Side-chain substitutions in a minibinder against a Poribacteria dioxygenase

The surface that the binder covers is a set of β-strands and their neighbouring loops on a phytanoyl-CoA dioxygenase family protein from a Poribacteria bacterium. The minibinder, 68 residues long, meets it with an N-terminal loop and three helices. All structures and binding outcomes here are computational estimates, and none has been measured.

Target sequence: MEPAEMPYCTAWHRDWRDNIHGLNLAHWDQGLLDINLFNQINCALYNDSCTWVVPGSHLRHDLRSEAERFPDRPISGPNFGERTAEEREYICLEYCRSMPSAVPLYLEAGDFALYRNTLWHMGNYVPYSMRATLHDSAMTPEFKEWSQQAQQEASQRQKDGLIMDNPNANRF

Starting binder sequence: MKYGIFINKEPLKKHMSEKEARKIVKRMERNIKKLGKFEREIAREVLKTFVDFLKEDLGIEIELEKED

A model of the two together, with the target as the first chain:
């Protein structure tokens, strides 16, 4: 486990939508179904159940139930305050389960998880489990071009004050 | 710009035995055979990177099966 010495989880998120500040959502929408643009492979090197996902969410925009559960931005993970490790672990698990249809990915060492990283996903970590992963993405010419255009436009939109149409782009 | 395979060497150097490494590589090889063509290319890069790490950092040499 490489995270903090206490139980911890990330916020639920979709890659590229939530990590490009000022992103014009039309760019993300255009690539949503394209494996050449958005892909990730993870290989577990220890038995691992830390990744939670919403199966099928890579094929669609947010459902109303998802938008209602995670409304406006930024999407925050749990607030732990002065909680014990045991209380934190419980809070993280409840946060994972609060996303409709969420499931953990169970991986044995040597298993691959292959997905479009535009799906809803998050990480839930405990300090007592060893964890290491290898991860990679296919670096296609299409992705390089998409990434450059999306980031250039996002930068221009920030300079012009046009931030309102990507409410999930805030940092955590 | 190069996007690539990421590995955290410190826990692996401290806790990975040769027996565990060989088991993992063998399982990776079996899983790769089950992948579609696009995913297999990416997964083979992951496997090669792990095997190179085992040799260079842990002194563990594993011969990979030839491609089918």
């Amino acid at each position: 486990m490489e995270p903090a010495e206490m139980p911890y989880c990330t916020a639920w998120h979709r890659d590229w939508r939530d990590n490009i500040h000022g992103l014009n959502l039309a760019h993300w929408d255009q690539g949503l179904l394209d494996i050449n643009l958005f892909n990730q492979i993870n290989c577990a090197l220890y038995n691992d159940s830390c990744t939670w996902v919403v199966p099928g969410s890579h094929l669609r925009h947010d459902l109303r139930s998802e938008a209602e559960r995670f409304p406006d931005r930024p999407i925050s993970g749990p607030n732990f305050g002065e909680r014990t490790a045991e209380e934190r672990e419980y809070i993280c698990l409840e946060y994972c389960r609060s996303m409709p249809s969420a499931v953990p990915l169970y991986l044995e060492a040597g298993d691959f998880a292959l997905y479009r990283n535009t799906l809803w996903h998050m990480g839930n970590y405990v300090p007592y489990s060893m964890r290491a992963t290898l991860h990679d993405s296919a670096m296609t010419p299409e992705f390089k071009e998409w990434s450059q255009q999306a980031q250039q436009e996002a930068s221009q939109r920030q300079k012009d004050g046009l931030i309102m149409d990507n409410p999930n782009a805030n940092r955590f | 710009m190069k996007y690539g395979i990421f590995i955290n060497k410190e826990p692996l150097k401290k806790h990975m035995s040769e027996k565990e490494a060989r088991k993992i590589v063998k399982r990776m090889e079996r899983n790769i055979k089950k992948l579609g063509k696009f995913e297999r290319e990416i997964a083979r890069e992951v496997l090669k990177t792990f095997v190179d790490f085992l040799k260079e950092d842990l002194g563990i040499e594993i011969e990979l099966e030839k491609e089918d």

Substitutions are always in the binder. Each variant is built on, and compared with, the best design so far, initially the starting sequence.

The first variant, Ile32Val/Phe38Ser, alters binder residues that touch the target's Phe112 (from position 32) and its Ile35 and Ala138 (from position 38). Its predicted effect is to reduce target engagement. Val32 still reaches Phe112, but Ser38 has no steady partner, although the binder's Gly4 gains a backbone hydrogen bond to the target's Asp136. Lost nonpolar surface at either position could be responsible.

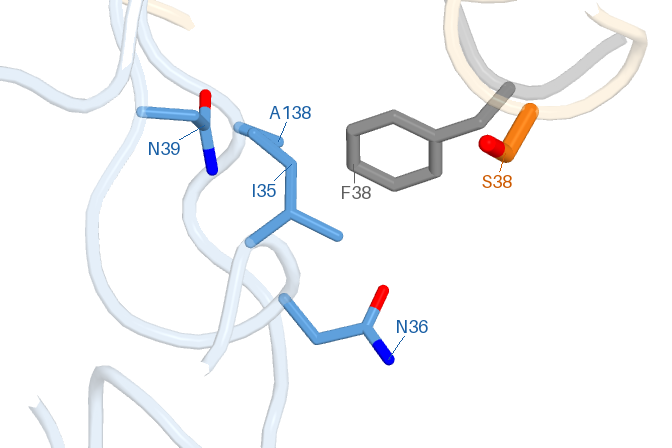
Phe38Ser near the target's Ile35 and Ala138, with the old side chain in gray, the new one in orange and target residues in blue. Throughout, dashed lines are the polar contacts of just the one model drawn; the text counts only contacts that most of the models share.

Met1Tyr/Arg27Tyr replaces a methionine with no steady contact and an arginine that lies against the target's Gly110 and forms salt bridges with Glu108 and Asp111. If it were made, binding would probably be compromised. Tyr1 remains unengaged, while Tyr27 hydrogen-bonds to Glu108 and touches Ala109 and Gly110. A neutral ring cannot pair with two carboxylates as arginine does, which plausibly explains the loss.

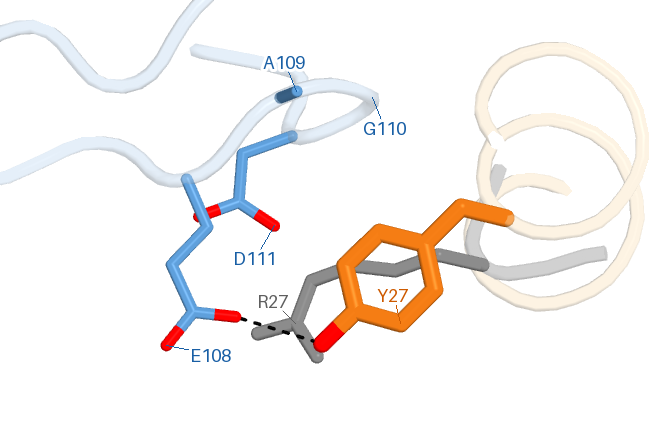
Arg27Tyr beside the target's Glu108 and Asp111.

In Ile7Phe/Val46Ala, both original residues touch the target's Leu134, and the valine also touches Phe112. The pair is predicted to be binding-neutral and is not kept. Both replacements retain Leu134, but Ala46 loses Phe112, and the binder's Leu12 loses the target's Ala132. Small shifts in packing here appear tolerable.

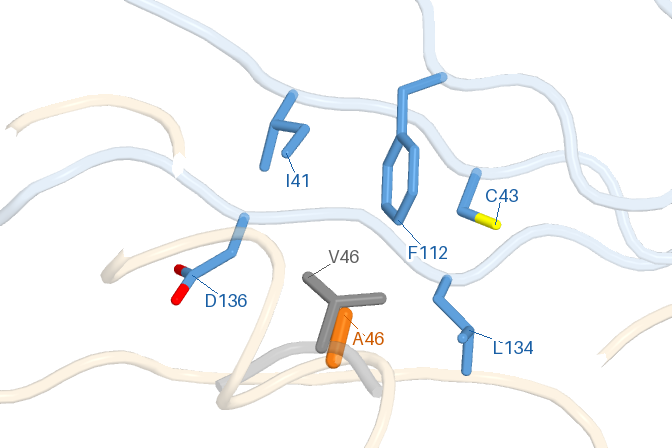
Val46Ala near the target's Phe112 and Leu134.

Ile24Met/Val46Ala combines the same valine substitution with replacement of an isoleucine that rests against the target's Leu45 and Ala109. Predicted engagement is greatly reduced, and the complex cannot be modelled with confidence. Because Ala46 was tolerated in the preceding variant, suspicion falls on the longer, more flexible Met24, or on the combination.

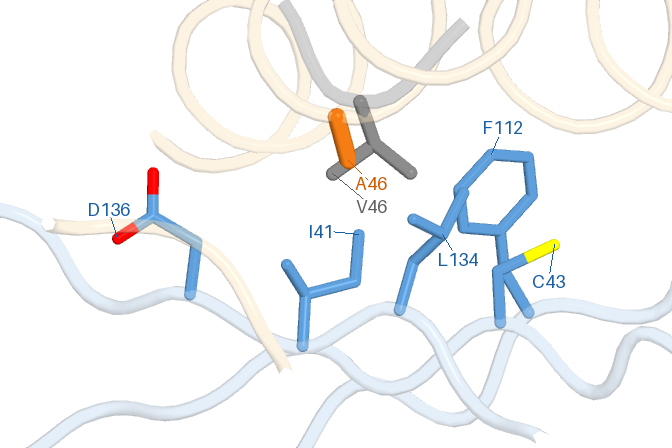
Val46Ala amid the target's Ile41, Phe112 and Leu134.

Met28Ala/Phe38Tyr changes a methionine touching the target's Cys43, Gly110 and Phe112, along with the phenylalanine beside Ile35 and Ala138. Binding would probably suffer. Ala28 reaches only Phe112, and Tyr38 has no steady contact. Elsewhere, the binder's Tyr3 gains the target's Ser137 and its Leu12 loses Ala132. Both substitutions give up packing, so either could account for the result.

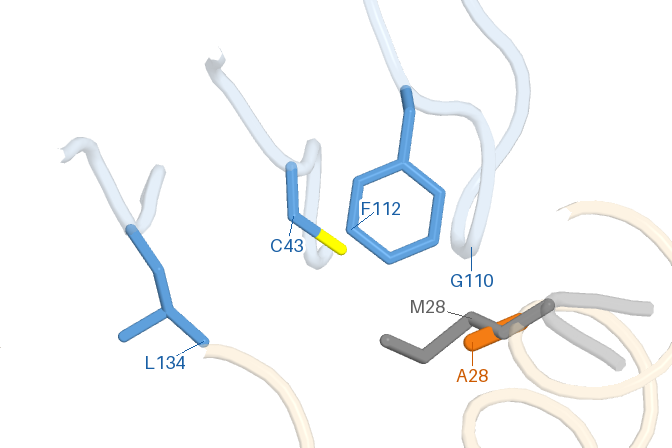
Met28Ala beside the target's Cys43, Gly110 and Phe112.

Phe50Tyr adds a hydroxyl to a third-helix ring that contacts the target's Leu45 and Leu134. It is binding-neutral in the prediction and is not retained. Tyr50 touches the same leucines, suggesting that the ring does the work and the hydroxyl is simply accommodated.

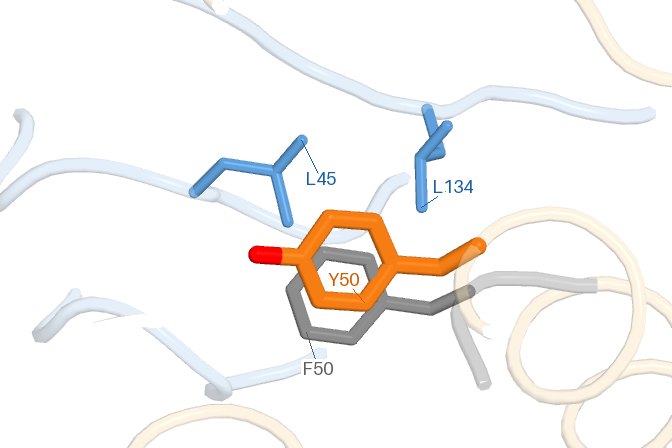
Phe50Tyr against the target's Leu45 and Leu134.

Glu29Lys reverses a charge on the second helix, at a position with no steady target contact. Computed engagement is comparable to that of the best design so far, which stays in place. Lys29 is equally uninvolved, so its charge probably matters little, and the binder's Tyr3 loses the target's Met139 without evident cost.

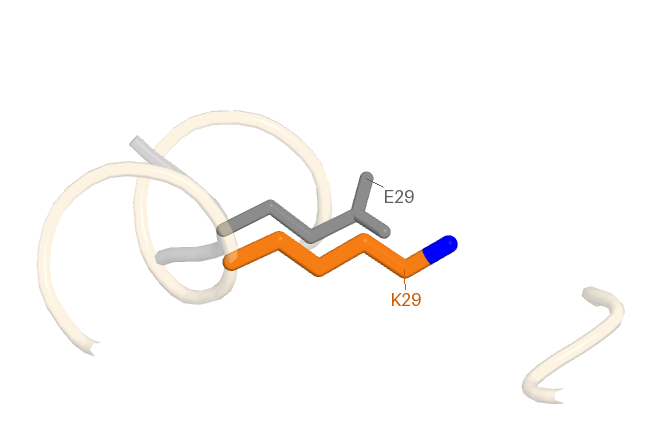
Glu29Lys, with no target residue close enough to be drawn.

His15Asn replaces a first-helix histidine that leans on the target's Met130. If it were made, binding would be expected to stay much the same, and it is set aside. Asn15 still touches Met130, so this contact does not seem to require a ring.

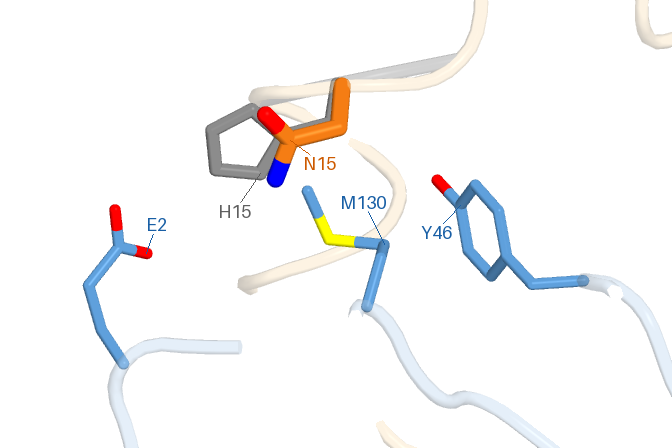
His15Asn near the target's Tyr46 and Met130.

Met28Glu exchanges the methionine lying against the target's Cys43, Gly110 and Phe112 for an acid. This is a large predicted loss for binding, with no reliable placement of the binder. The likely cause is a carboxylate forced into nonpolar surroundings, where it would shed water without finding a positive partner.

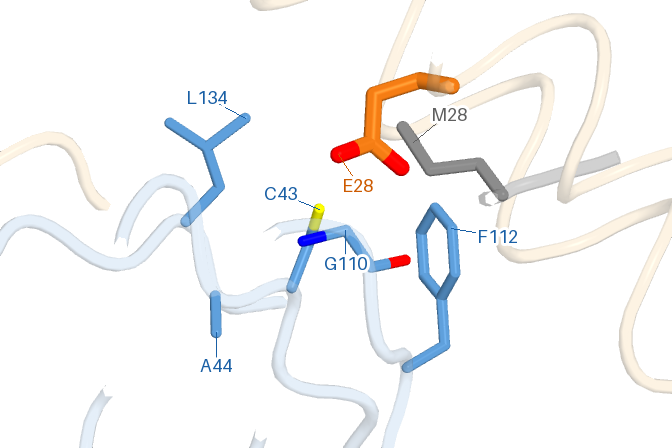
Met28Glu among the target's Cys43, Gly110 and Phe112.

Arg27Lys substitutes the arginine paired with the target's Glu108 and Asp111. Its modelled effect on engagement is negligible, and arginine stays. Lys27 preserves both salt bridges and the Gly110 contact, though the binder's Asn31 loses its hydrogen bond to Asp111. Set beside the tyrosine variant, this suggests that positive charge matters more than its particular carrier.

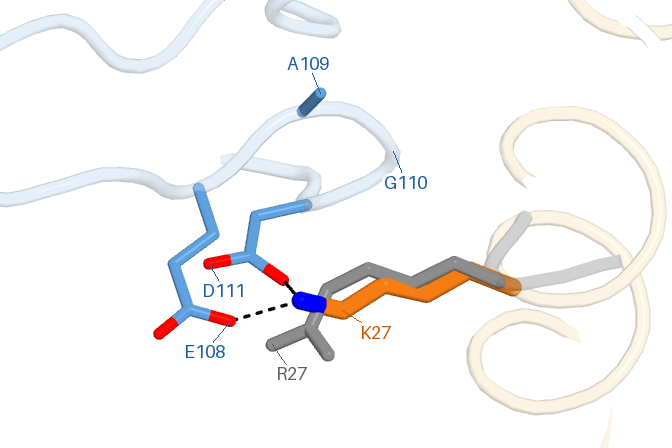
Arg27Lys between the target's Glu108 and Asp111.

Val46Ala, taken alone, trims the valine touching the target's Phe112 and Leu134. Binding would probably be unaffected, and the substitution is not adopted. Ala46 only grazes these residues, while the binder's N-terminal loop shifts its contacts, including a new backbone hydrogen bond from Gly4 to the target's Asp136. Valine may contribute little, or the loop may compensate. Either way, alanine alone does not explain the result of Ile24Met/Val46Ala.

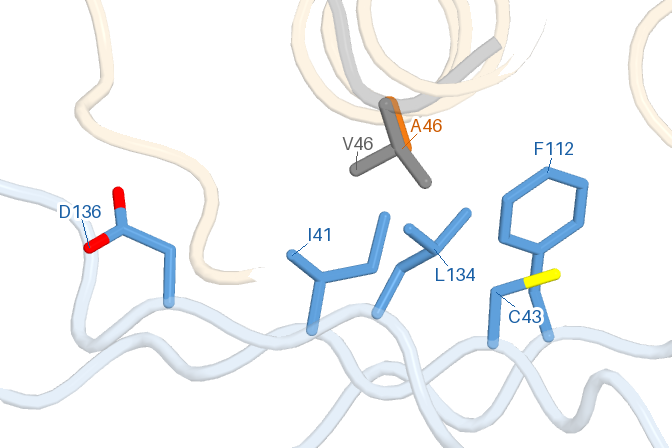
Val46Ala facing the target's Phe112 and Leu134.

Phe6Tyr/Val46Arg alters the same valine and a phenylalanine that both touches the target's His135 and shares a backbone hydrogen bond with it. The pair is a predicted loss for binding and yields no trustworthy model of the complex. A long, charged arginine beside Phe112 and Leu134 is the more plausible cause, although Tyr6 is not tested separately.

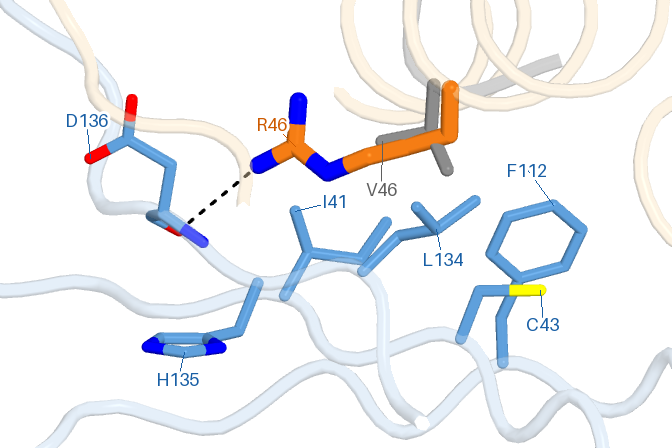
Val46Arg near the target's Ile41, Phe112 and Leu134.

Asn8Asp/Phe50Tyr replaces an asparagine hydrogen-bonded to the target's Glu2 and the ring contacting Leu45 and Leu134. Predicted engagement is greatly improved, and this becomes the best design so far. Asp8 now touches the target's Met1 and hydrogen-bonds to its backbone, while Tyr50 keeps both leucines. The binder's Lys14 gains a salt bridge with Glu2, and its Phe38 loses Ile35. Since Tyr50 alone was neutral, the gain probably comes from Asp8 or the combination, perhaps because the acid turns away from Glu2 and leaves it to the lysine.

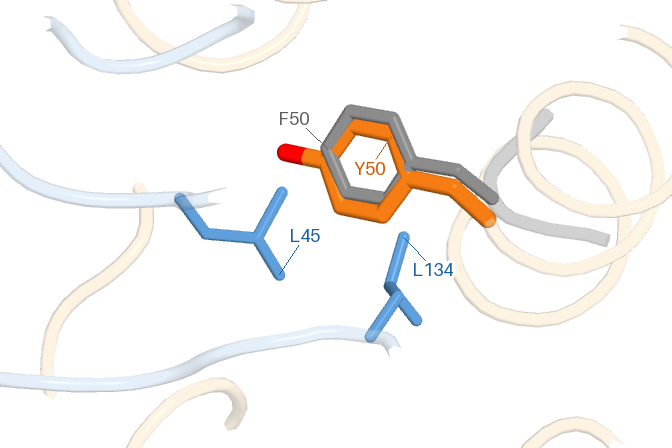
Phe50Tyr alongside the target's Leu45 and Leu134.

Lys14Arg/Ile24Thr changes that lysine, paired with the target's Glu2, and the isoleucine against Leu45 and Ala109. If it were made, binding would probably weaken, so it is discarded. Arg14 has no steady contact and Thr24 retains only Ala109, although the binder's Met16 gains the target's Tyr46. The lost salt bridge and the smaller, more polar residue at position 24 are both credible causes.

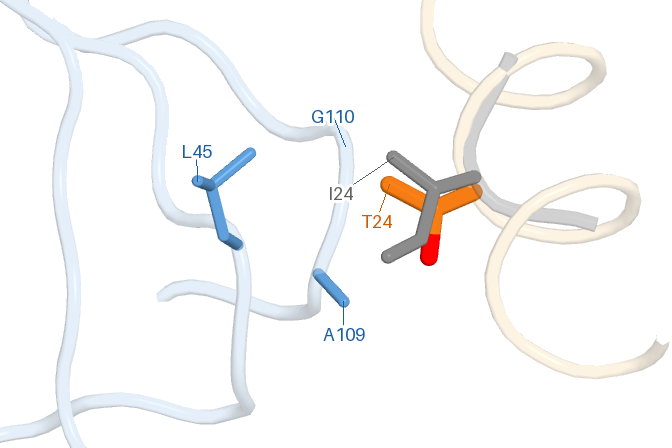
Ile24Thr beside the target's Leu45 and Ala109.

Phe6Lys/Val46Leu replaces the phenylalanine at the target's His135 and the valine, which now touches Ile41 as well as Phe112 and Leu134. The pair is a predicted gain for binding and is carried forward. Lys6 keeps both the packing and the backbone hydrogen bond with His135, and Leu46 adds His135 to the valine's partners. The binder's Ile7, Met16 and Ile42 gain the target's Leu45, Tyr46 and Asp136, respectively. Leucine may fill the nonpolar site more completely, but the two contributions cannot be separated.

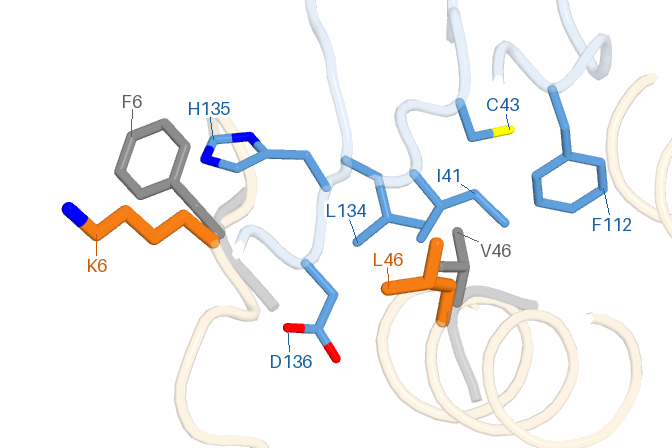
Val46Leu and Phe6Lys around the target's Phe112, Leu134 and His135.

Gly4Asn gives a side chain to a loop residue that only brushes the target's His135, Asp136 and Ser137. Computed engagement improves, and the substitution is kept. Asn4 makes a backbone hydrogen bond to Asp136, and the binder's Lys2 makes one to the target's Lys144, while several packing contacts shift. Asparagine, being less flexible than glycine, may steady the loop. The Asp136 bond is an incomplete explanation, since it also appeared in variants that did not improve.

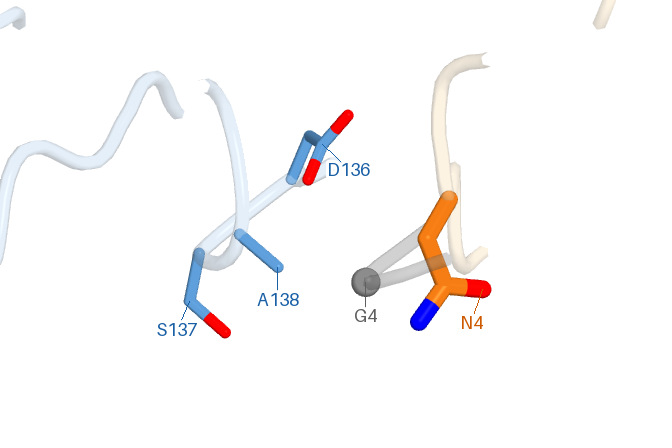
Gly4Asn next to the target's Asp136, Ser137 and Ala138.

The best design overall is therefore Gly4Asn/Phe6Lys/Asn8Asp/Val46Leu/Phe50Tyr, which has a confidently modelled interface and is predicted to bind far better than the start. In this model, Asp8 hydrogen-bonds to the target's Thr133 instead of Met1, and the binder's Phe38 has no steady contact.

Final binder sequence: MKYNIKIDKEPLKKHMSEKEARKIVKRMERNIKKLGKFEREIARELLKTYVDFLKEDLGIEIELEKED

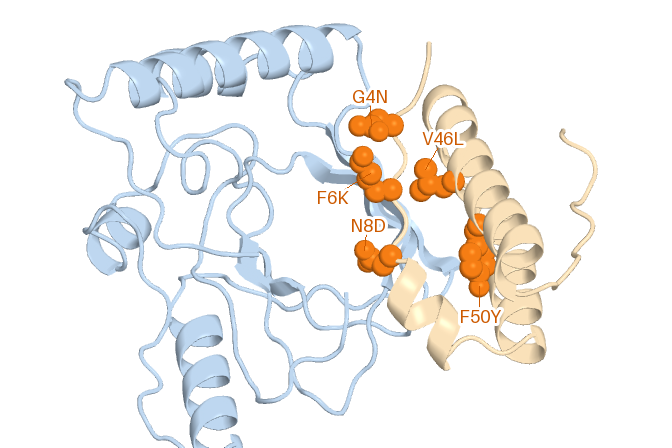
The whole final complex, with the target in pale blue, the binder in pale orange and the side chains that differ from the start as orange spheres.

The predictions favor a binder that covers the target's Ile41, Cys43, Leu45, Phe112 and Leu134 with nonpolar side chains: isoleucine at binder position 24, methionine at 28, leucine at 46 and an aromatic ring at 50. Around this core, they favor a positive residue at 27 for the target's Glu108 and Asp111, and lysine at 14 for its Glu2. The binder's N-terminal loop does best following the target strand from Thr133 to Asp136 through backbone hydrogen bonds, with asparagine at 4, lysine at 6 and aspartate at 8, while positions 15 and 29 tolerate the changes tried. The clearest thing to avoid is an acid at 28. On the less direct evidence of paired substitutions, the predictions also disfavor arginine at 46, tyrosine at 27, alanine at 28, and methionine or threonine at 24.